The target is a DUF2141 domain-containing protein from Brevundimonas.

Target sequence: MKLAIAAMVLGSASPAVASDLTLDIATPGRGGAIAVAVYSDAAAFRRGEGALMMRTVPCNGTGTTAVVLKGLPPGRYAVAAFHDTDGDGDLSLWPIGVPKEAYGFSNNARGRFGPPPFEAAAIDLPAGGIRRAIALR

Starting minibinder sequence: QNFMPQYPDDTATRAGARAFVERFARVLEAETGKTVDIDRVLREFDEAWDNGNPLQDIFDRVIELAQ

Predicted starting complex, target first:
Amino acid sequence: MKLAIAAMVLGSASPAVASDLTLDIATPGRGGAIAVAVYSDAAAFRRGEGALMMRTVPCNGTGTTAVVLKGLPPGRYAVAAFHDTDGDGDLSLWPIGVPKEAYGFSNNARGRFGPPPFEAAAIDLPAGGIRRAIALR
Amino acid sequence: QNFMPQYPDDTATRAGARAFVERFARVLEAETGKTVDIDRVLREFDEAWDNGNPLQDIFDRVIELAQ
Repeated sequence: MKLAIAAMVLGSASPAVASDLTLDIATPGRGGAIAVAVYSDAAAFRRGEGALMMRTVPCNGTGTTAVVLKGLPPGRYAVAAFHDTDGDGDLSLWPIGVPKEAYGFSNNARGRFGPPPFEAAAIDLPAGGIRRAIALR
Repeated sequence: QNFMPQYPDDTATRAGARAFVERFARVLEAETGKTVDIDRVLREFDEAWDNGNPLQDIFDRVIELAQ
């Protein structure tokens, strides 16, 4: 039945197949929310604007929260996440631009002088989905 | 919505990064009322820079040192 309905293309290679990106987000603290942004464009990732997808989920305080990003075609993505402890929807910064809140990127990538390059954070999302961990700090 | 740290361009140089780390320590004192041993921060910066550590690690360490 499913293969007959998908007679257009074989399963895992089909452009009609959306896949799930599941992120296990480890946080150092309790409460608040976890905010996640997905980027497919390196310039957008560098600027921190123009995310393809954004999600906010409650942080349950048990140390790790699963965030499922649905509806992404197979492809190459970078993820930024932060622990939004005050619920304002922005990464809180000290006056000179240093983060107050724990944050992180896919592959646990870190830049030396700012965000990591897109290539360091890039995840290849296959048609069958993928599960990755990010440790916020 | 902002997901990114915001560092000045001159933090790509040792002198710029060192000055930025010291300014952060001063801001942290002013905002929190805690005391930071600035001389220790700068010594630890010099070691971290020589080791190629990301600035995030240095800022995390400054926060740990605040009393």

Every structure and outcome here comes from computational prediction, not from measurement.

What happens when the binder takes p.Thr11Tyr in its opening loop and p.Phe24Lys in helix 1? This candidate is predicted to bind more weakly, so the starting sequence remains the working design. Binder Phe24 rests against target Trp94, Ile96 and Val98, while Thr11 only grazes target Phe113. The candidate cannot be placed reliably on the target. A charged lysine probably suits that hydrophobic patch poorly, but either substitution could be responsible.

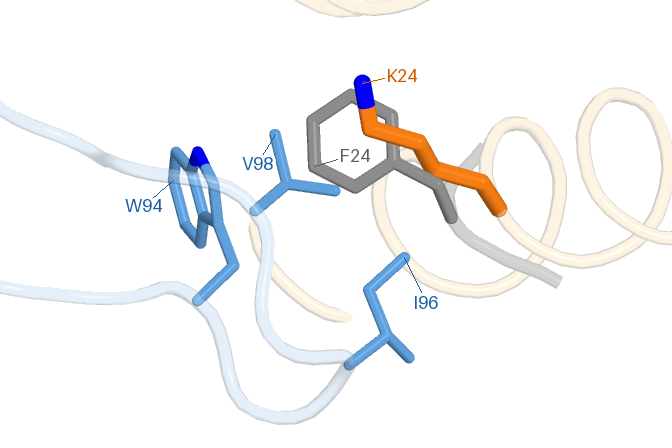
The p.Phe24Lys site, with the old side chain in gray, the new one in orange and target Trp94, Ile96 and Val98 in blue. Throughout, dashed lines are the polar contacts of just the one model drawn; only those that persist from model to model count as bonds in the text.

How do p.Gln1Met and p.Pro5Val, both in the opening loop, affect the design? Predicted binding is about the same, and neither is kept. Binder residue 1 moves from target Met54 and Gly89 to Ala35 and Phe82. Val5 gives up the proline's packing against target Pro99 and Tyr103, and binder Asn2 loses its backbone hydrogen bonds to the target. New nonpolar contact from the methionine may offset these losses.

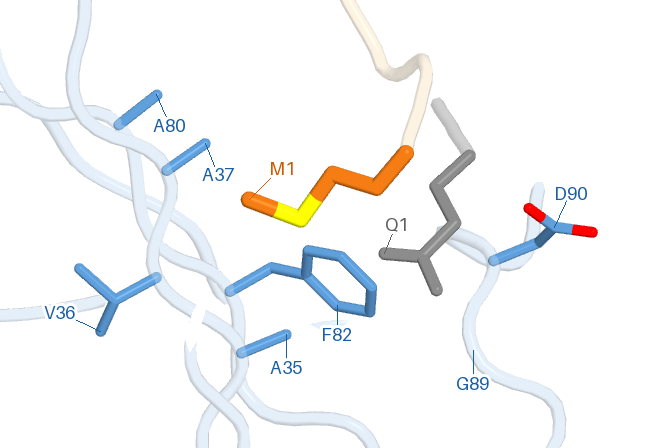
Binder p.Gln1Met near target Ala35, Phe82 and Gly89.

What comes of pairing p.Phe20Leu in helix 1 with p.Pro54Glu just before helix 3? The pair is predicted to be harmless but no improvement, and the working design stands. The smaller Leu20 keeps target Ile96 but no longer reaches Val98. Glu54 forms salt bridges with target Arg110 and Arg137, where proline made little contact, but binder Gln56 loses its hydrogen bond to Arg110. The gains and losses may cancel.

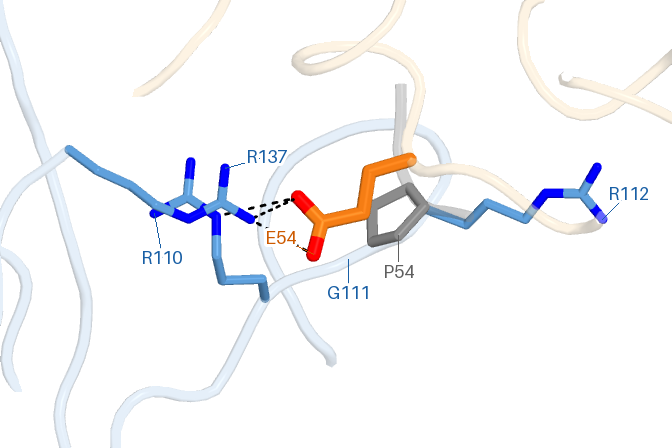
Binder p.Pro54Glu with target Arg110, Arg112 and Arg137.

How does a candidate fare with p.Met4Gly in the opening loop and p.Gln56Ser in helix 3? It is predicted to bind worse and is dropped. Binder Met4 sits in a largely aromatic pocket formed by target Tyr39, Phe45, Gly48, Phe105 and Pro115, and Gln56 hydrogen-bonds to target Arg110 and the Arg137 backbone. No dependable complex emerges with the shorter residues. Either could plausibly remove an anchor, and their effects cannot be separated.

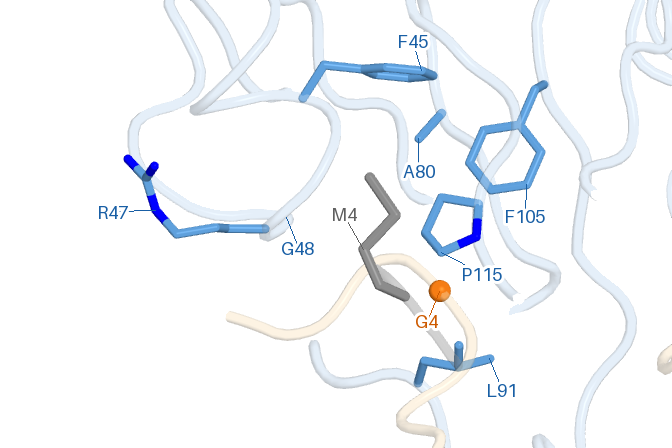
Binder p.Met4Gly among target Phe45, Gly48, Phe105 and Pro115.

Does p.Asn2Arg, near the binder's amino terminus, make a difference? Predicted binding is essentially unchanged, so Asn2 stays. Both residues use their backbone to hydrogen-bond with target Asp90 and Leu91, which may explain the tolerance. Arginine adds packing against those residues and Leu93, but binder Gln6 loses its contacts with target Leu93 and Gly97.

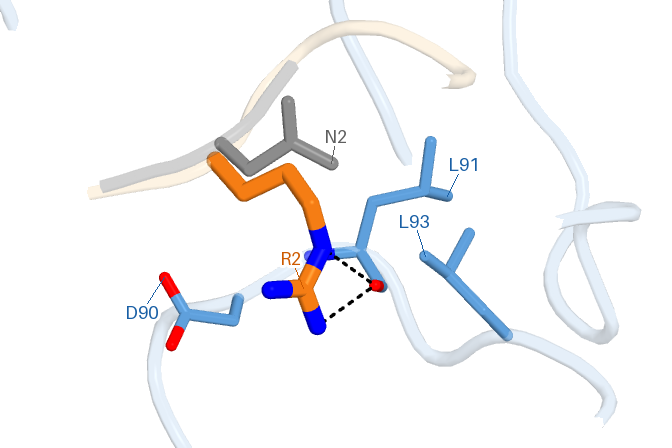
Binder p.Asn2Arg beside target Asp90, Leu91 and Leu93.

What does the loop substitution p.Thr11Ala do alone? It brings a predicted loss and is not kept. Binder Thr11 hardly meets target Phe113, yet the alanine candidate has no trustworthy bound arrangement. So faint a contact does not explain the result; the threonine may instead help shape the binder's loop.

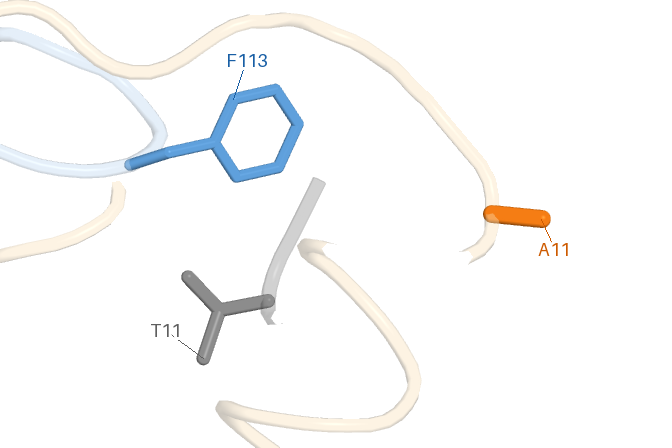
Binder p.Thr11Ala near target Phe113, with the candidate laid onto the working design's pose.

What about p.Thr11Val at the same position? This candidate is predicted to bind far more tightly and becomes the working design. Valine still only brushes target Phe113. Elsewhere, binder Asp57 gains a salt bridge to target Arg110, while Gln56 stops packing against that arginine. Direct contact at position 11 cannot account for the gain. Valine shares threonine's beta-branched shape, which alanine and tyrosine lack, and replacing the hydroxyl with a methyl may settle the loop more firmly.

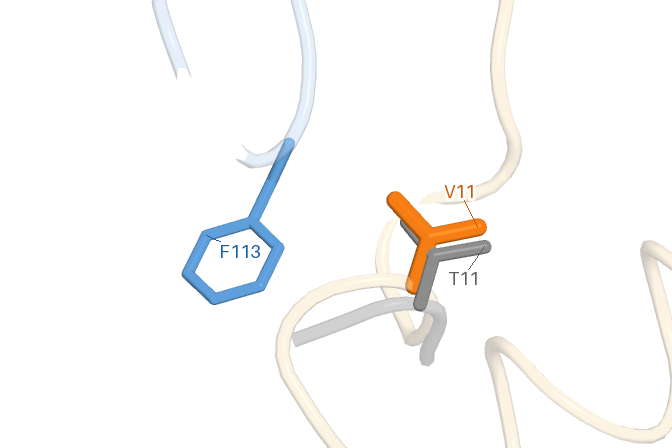
Binder p.Thr11Val near target Phe113.

How does the opening loop respond to p.Pro5Met? Predicted binding is much weaker, and Pro5 is retained. Methionine keeps the proline's contacts with target Pro99, Tyr103 and Pro115 and adds Gly114, but binder Phe3 loses target Ala35, Val36 and Met54. Proline's ring may help align the neighboring residues. The earlier valine also disturbed its neighbors, although alongside p.Gln1Met it carried no net predicted cost.

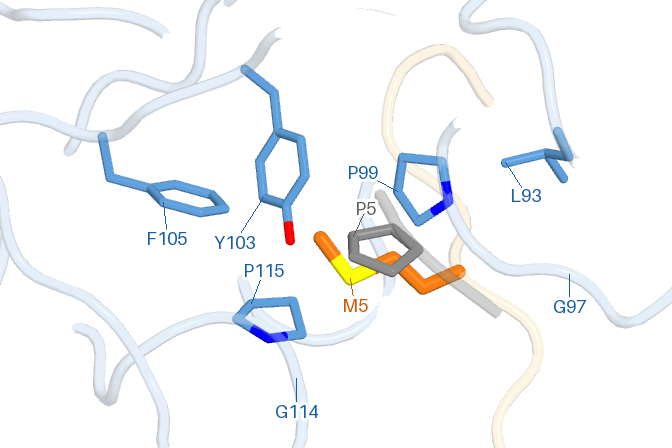
Binder p.Pro5Met with target Pro99, Tyr103, Gly114 and Pro115.

What is the effect of p.Leu55Ile at the start of helix 3? It is a large predicted loss, so leucine stays. Both isomers lie against target Phe113 and form a backbone hydrogen bond with Arg112. With isoleucine, however, binder Ala12 loses target Phe113 and Asp57 loses its salt bridge to target Arg110. Branching close to the backbone may fit this helix poorly and shift the surrounding contacts.

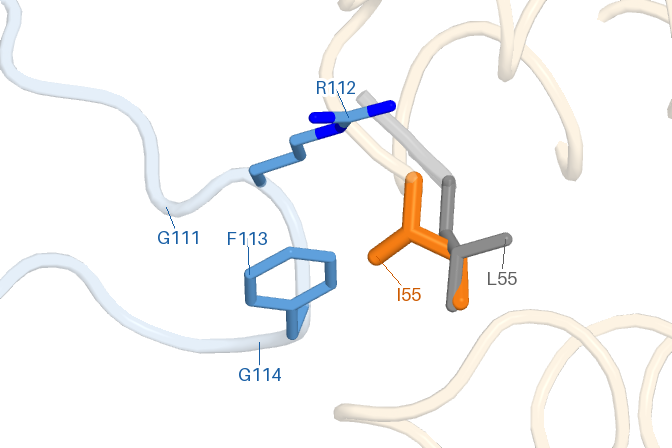
Binder p.Leu55Ile beside target Arg112 and Phe113.

Farther along helix 3, what does p.Ile63Phe do? It is predicted to be harmful and is set aside. Phenylalanine packs against target Trp94, which isoleucine scarcely reaches, but binder Leu55 loses its contact with target Phe113. The bulkier ring may displace the helix, gaining contact in one place at the expense of another.

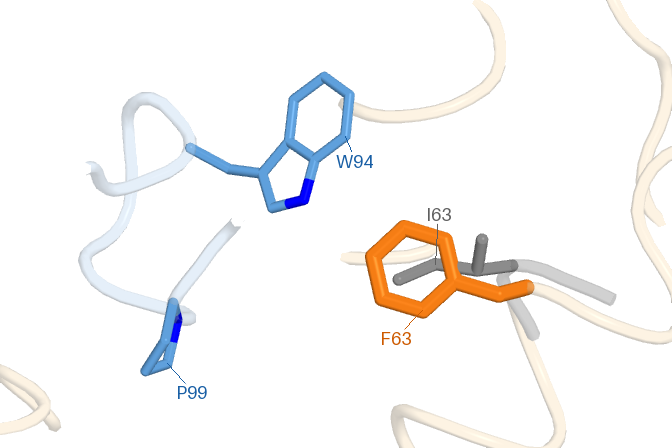
Binder p.Ile63Phe with target Trp94 and Pro99.

What follows from p.Trp49Glu in helix 2? The candidate is predicted to bind far worse and is discarded. Binder Trp49 lies against target Phe113 and hydrogen-bonds through its backbone to Arg112, whereas Glu49 makes no lasting target contact. Binder Ala12 also loses Phe113, and Asp57 loses target Arg110. A new salt bridge from binder Asp50 to target Arg112 apparently cannot replace the large aromatic side chain.

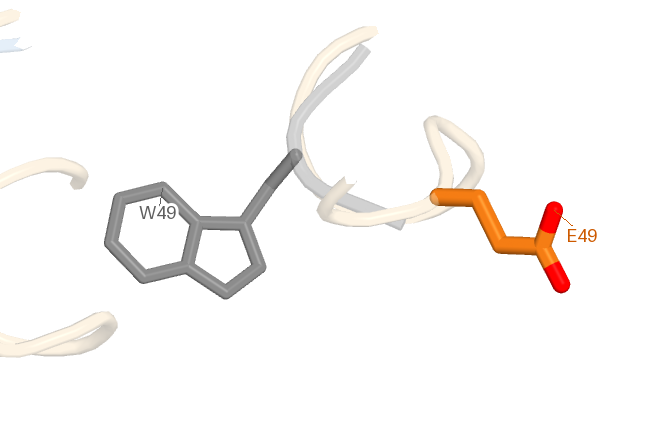
Binder p.Trp49Glu, with the old binder laid onto the new pose.

How do p.Phe24Tyr and p.Glu31Val perform together in helix 1? Predicted binding is far weaker, and neither is carried forward. In the working design, Phe24 meets target Trp94, Ile96 and Val98, and Glu31 lies along target Trp94 and Pro95. The candidate's placement is too uncertain to show new contacts. Burying a tyrosine hydroxyl could be costly, as could a short, branched valine in a helix, but neither is tested alone.

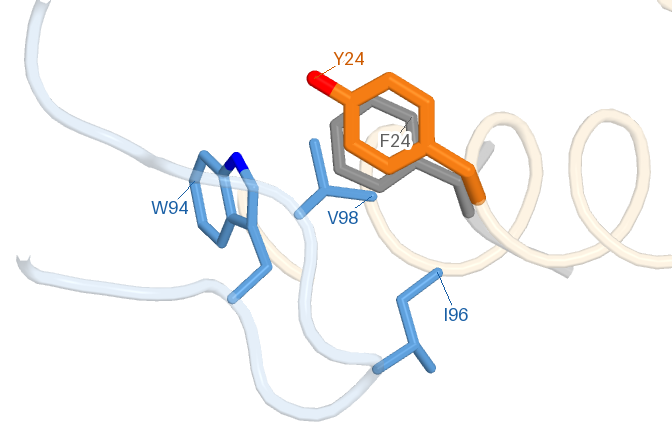
Binder p.Phe24Tyr with target Trp94, Ile96 and Val98.

What does p.Gln56Tyr bring to helix 3? It brings a large predicted loss, leaving the working design as it is. Glutamine packs against target Tyr103 and hydrogen-bonds to Arg110 and the backbone of Arg137. Tyrosine trades these for packing against Arg110 and a backbone bond to Arg112, while target Phe113 shifts from binder Ala12 and Trp49 to Ala17 and Val21. The ring seems unable to reproduce the amide's hydrogen-bonding geometry.

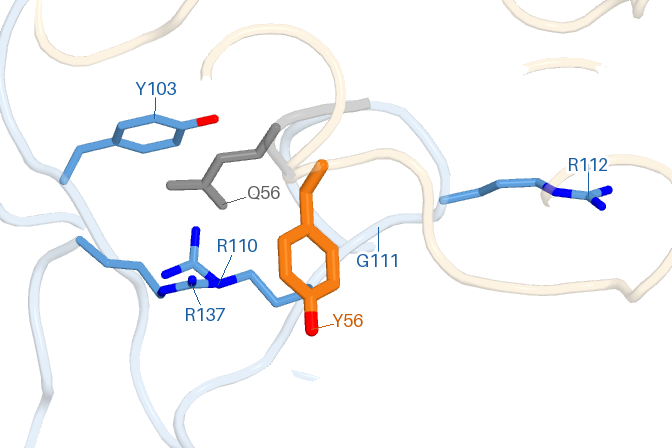
Binder p.Gln56Tyr among target Tyr103, Arg110, Arg112 and Arg137.

Next door in the same helix, how does p.Asp57Gln fare? The candidate is predicted to bind much more weakly, so aspartate remains. Binder Asp57 forms a salt bridge with target Arg110, while neutral glutamine finds no stable partner on the target. Binder Pro54 also loses its packing against that arginine. The negative charge probably helps hold this arginine-rich part of the interface together.

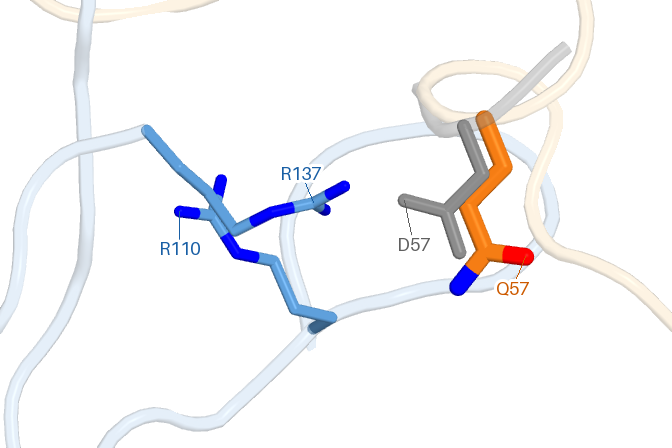
Binder p.Asp57Gln with target Arg110 and Arg137.

What happens with p.Glu31Trp in helix 1 plus p.Asn53Glu in the loop before helix 3? The pair is predicted to be very harmful and is not adopted. Binder Glu31 contacts target Trp94 and Pro95, and Asn53 only skims target Arg112. No reliable complex is obtained for the candidate, so contacts cannot explain the loss. Both candidates that replace Glu31 fare badly, but each carries another substitution.

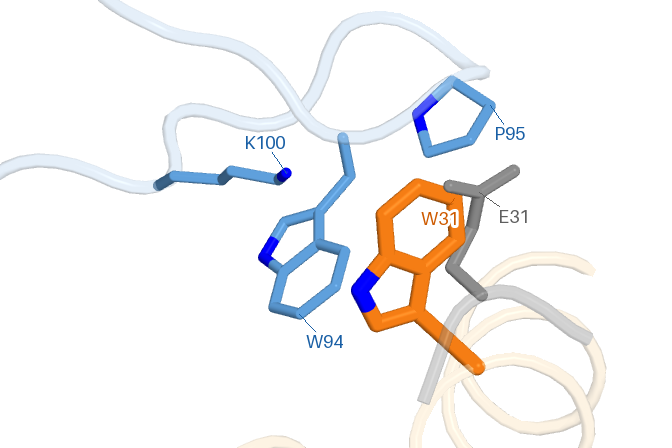
Binder p.Glu31Trp with target Trp94, Pro95 and Lys100.

Back at the start of helix 3, what does p.Leu55Val do? Predicted binding is much weaker, and Leu55 is kept. Valine touches target Arg112 and Phe113 but lacks leucine's backbone hydrogen bond to Arg112. Phe113 also leaves binder Ala12 and Trp49 for Ala17 and Phe59. Since isoleucine keeps that bond and still fares badly, beta branching is the likelier shared problem.

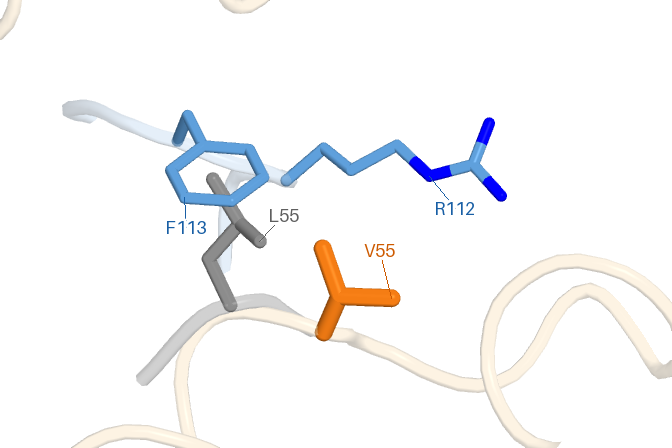
Binder p.Leu55Val beside target Arg112 and Phe113.

How do p.Met4Tyr and p.Ala12Val work together in the opening loop? The candidate is predicted to bind better, and both substitutions enter the working design. Tyr4 retains methionine's pocket contacts, adds target Ala80 and Tyr103, and hydrogen-bonds to the backbone of target Phe45 and Gly48. Val12 touches target Phe113 as alanine does, and binder Arg23 gains contact with target Ile96. A ring with a polar tip plausibly suits an aromatic pocket edged by backbone groups, although the gain belongs to the pair.

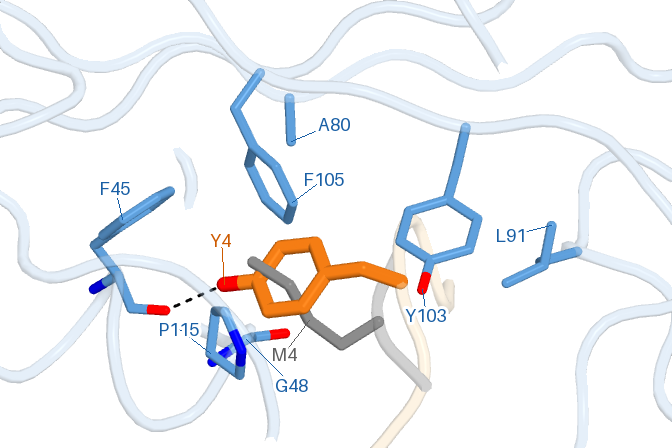
Binder p.Met4Tyr among target Phe45, Gly48, Ala80, Tyr103 and Phe105.

What is the result of p.Thr32Phe in helix 1? The candidate is predicted to bind more weakly, so threonine stays. Phenylalanine keeps the contact with target Trp94 and adds Pro95, but binder Glu31 loses Pro95 and Val27 loses target Ile96. The ring may crowd out neighbors that already cover this surface.

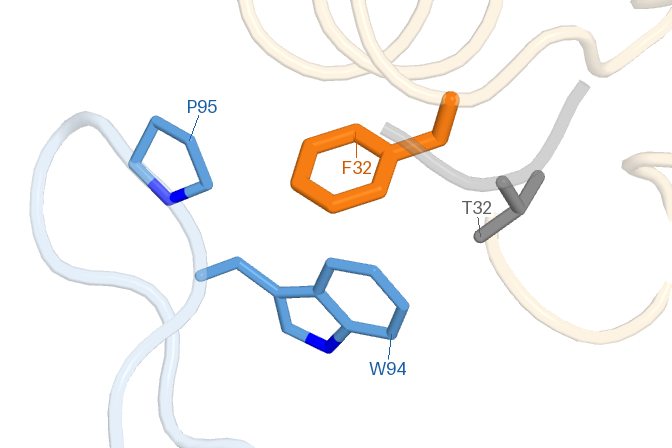
Binder p.Thr32Phe with target Trp94 and Pro95.

The best design overall carries p.Met4Tyr, p.Thr11Val and p.Ala12Val, and it is predicted to bind far more tightly than the starting design.

Final sequence: QNFYPQYPDDVVTRAGARAFVERFARVLEAETGKTVDIDRVLREFDEAWDNGNPLQDIFDRVIELAQ

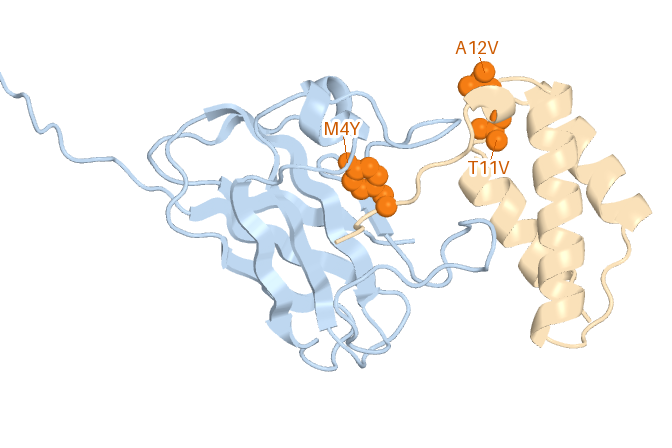
The whole final complex, with the target pale blue, the binder pale orange and the side chains from p.Met4Tyr, p.Thr11Val and p.Ala12Val as orange spheres.

What, then, does this target want from a binder? In the opening loop, the predictions favor Phe3 against target Ala35, Val36 and Phe82, a large residue at position 4 in the pocket around target Phe45 and Phe105, and proline at position 5. Tyrosine does best at position 4, in company with Val12. Valine at position 11 gives the clearest predicted gain despite hardly touching the target.

Along helix 1, the predictions favor nonpolar cover for target Trp94, Pro95, Ile96 and Val98, supplied by binder Phe20, Phe24, Val27 and Leu28, with Glu31 and Thr32 alongside. Target Phe113 is best served by binder Trp49 and Leu55, and target Arg110 and Arg137 by the amide of binder Gln56 and the negative charge of Asp57.

The predictions argue against alanine at binder position 11, methionine at 5, beta branching at 55, glutamate at 49, loss of charge at 57, and aromatic bulk at 32, 56 or 63. An added contact often brings no predicted benefit when established ones are lost with it.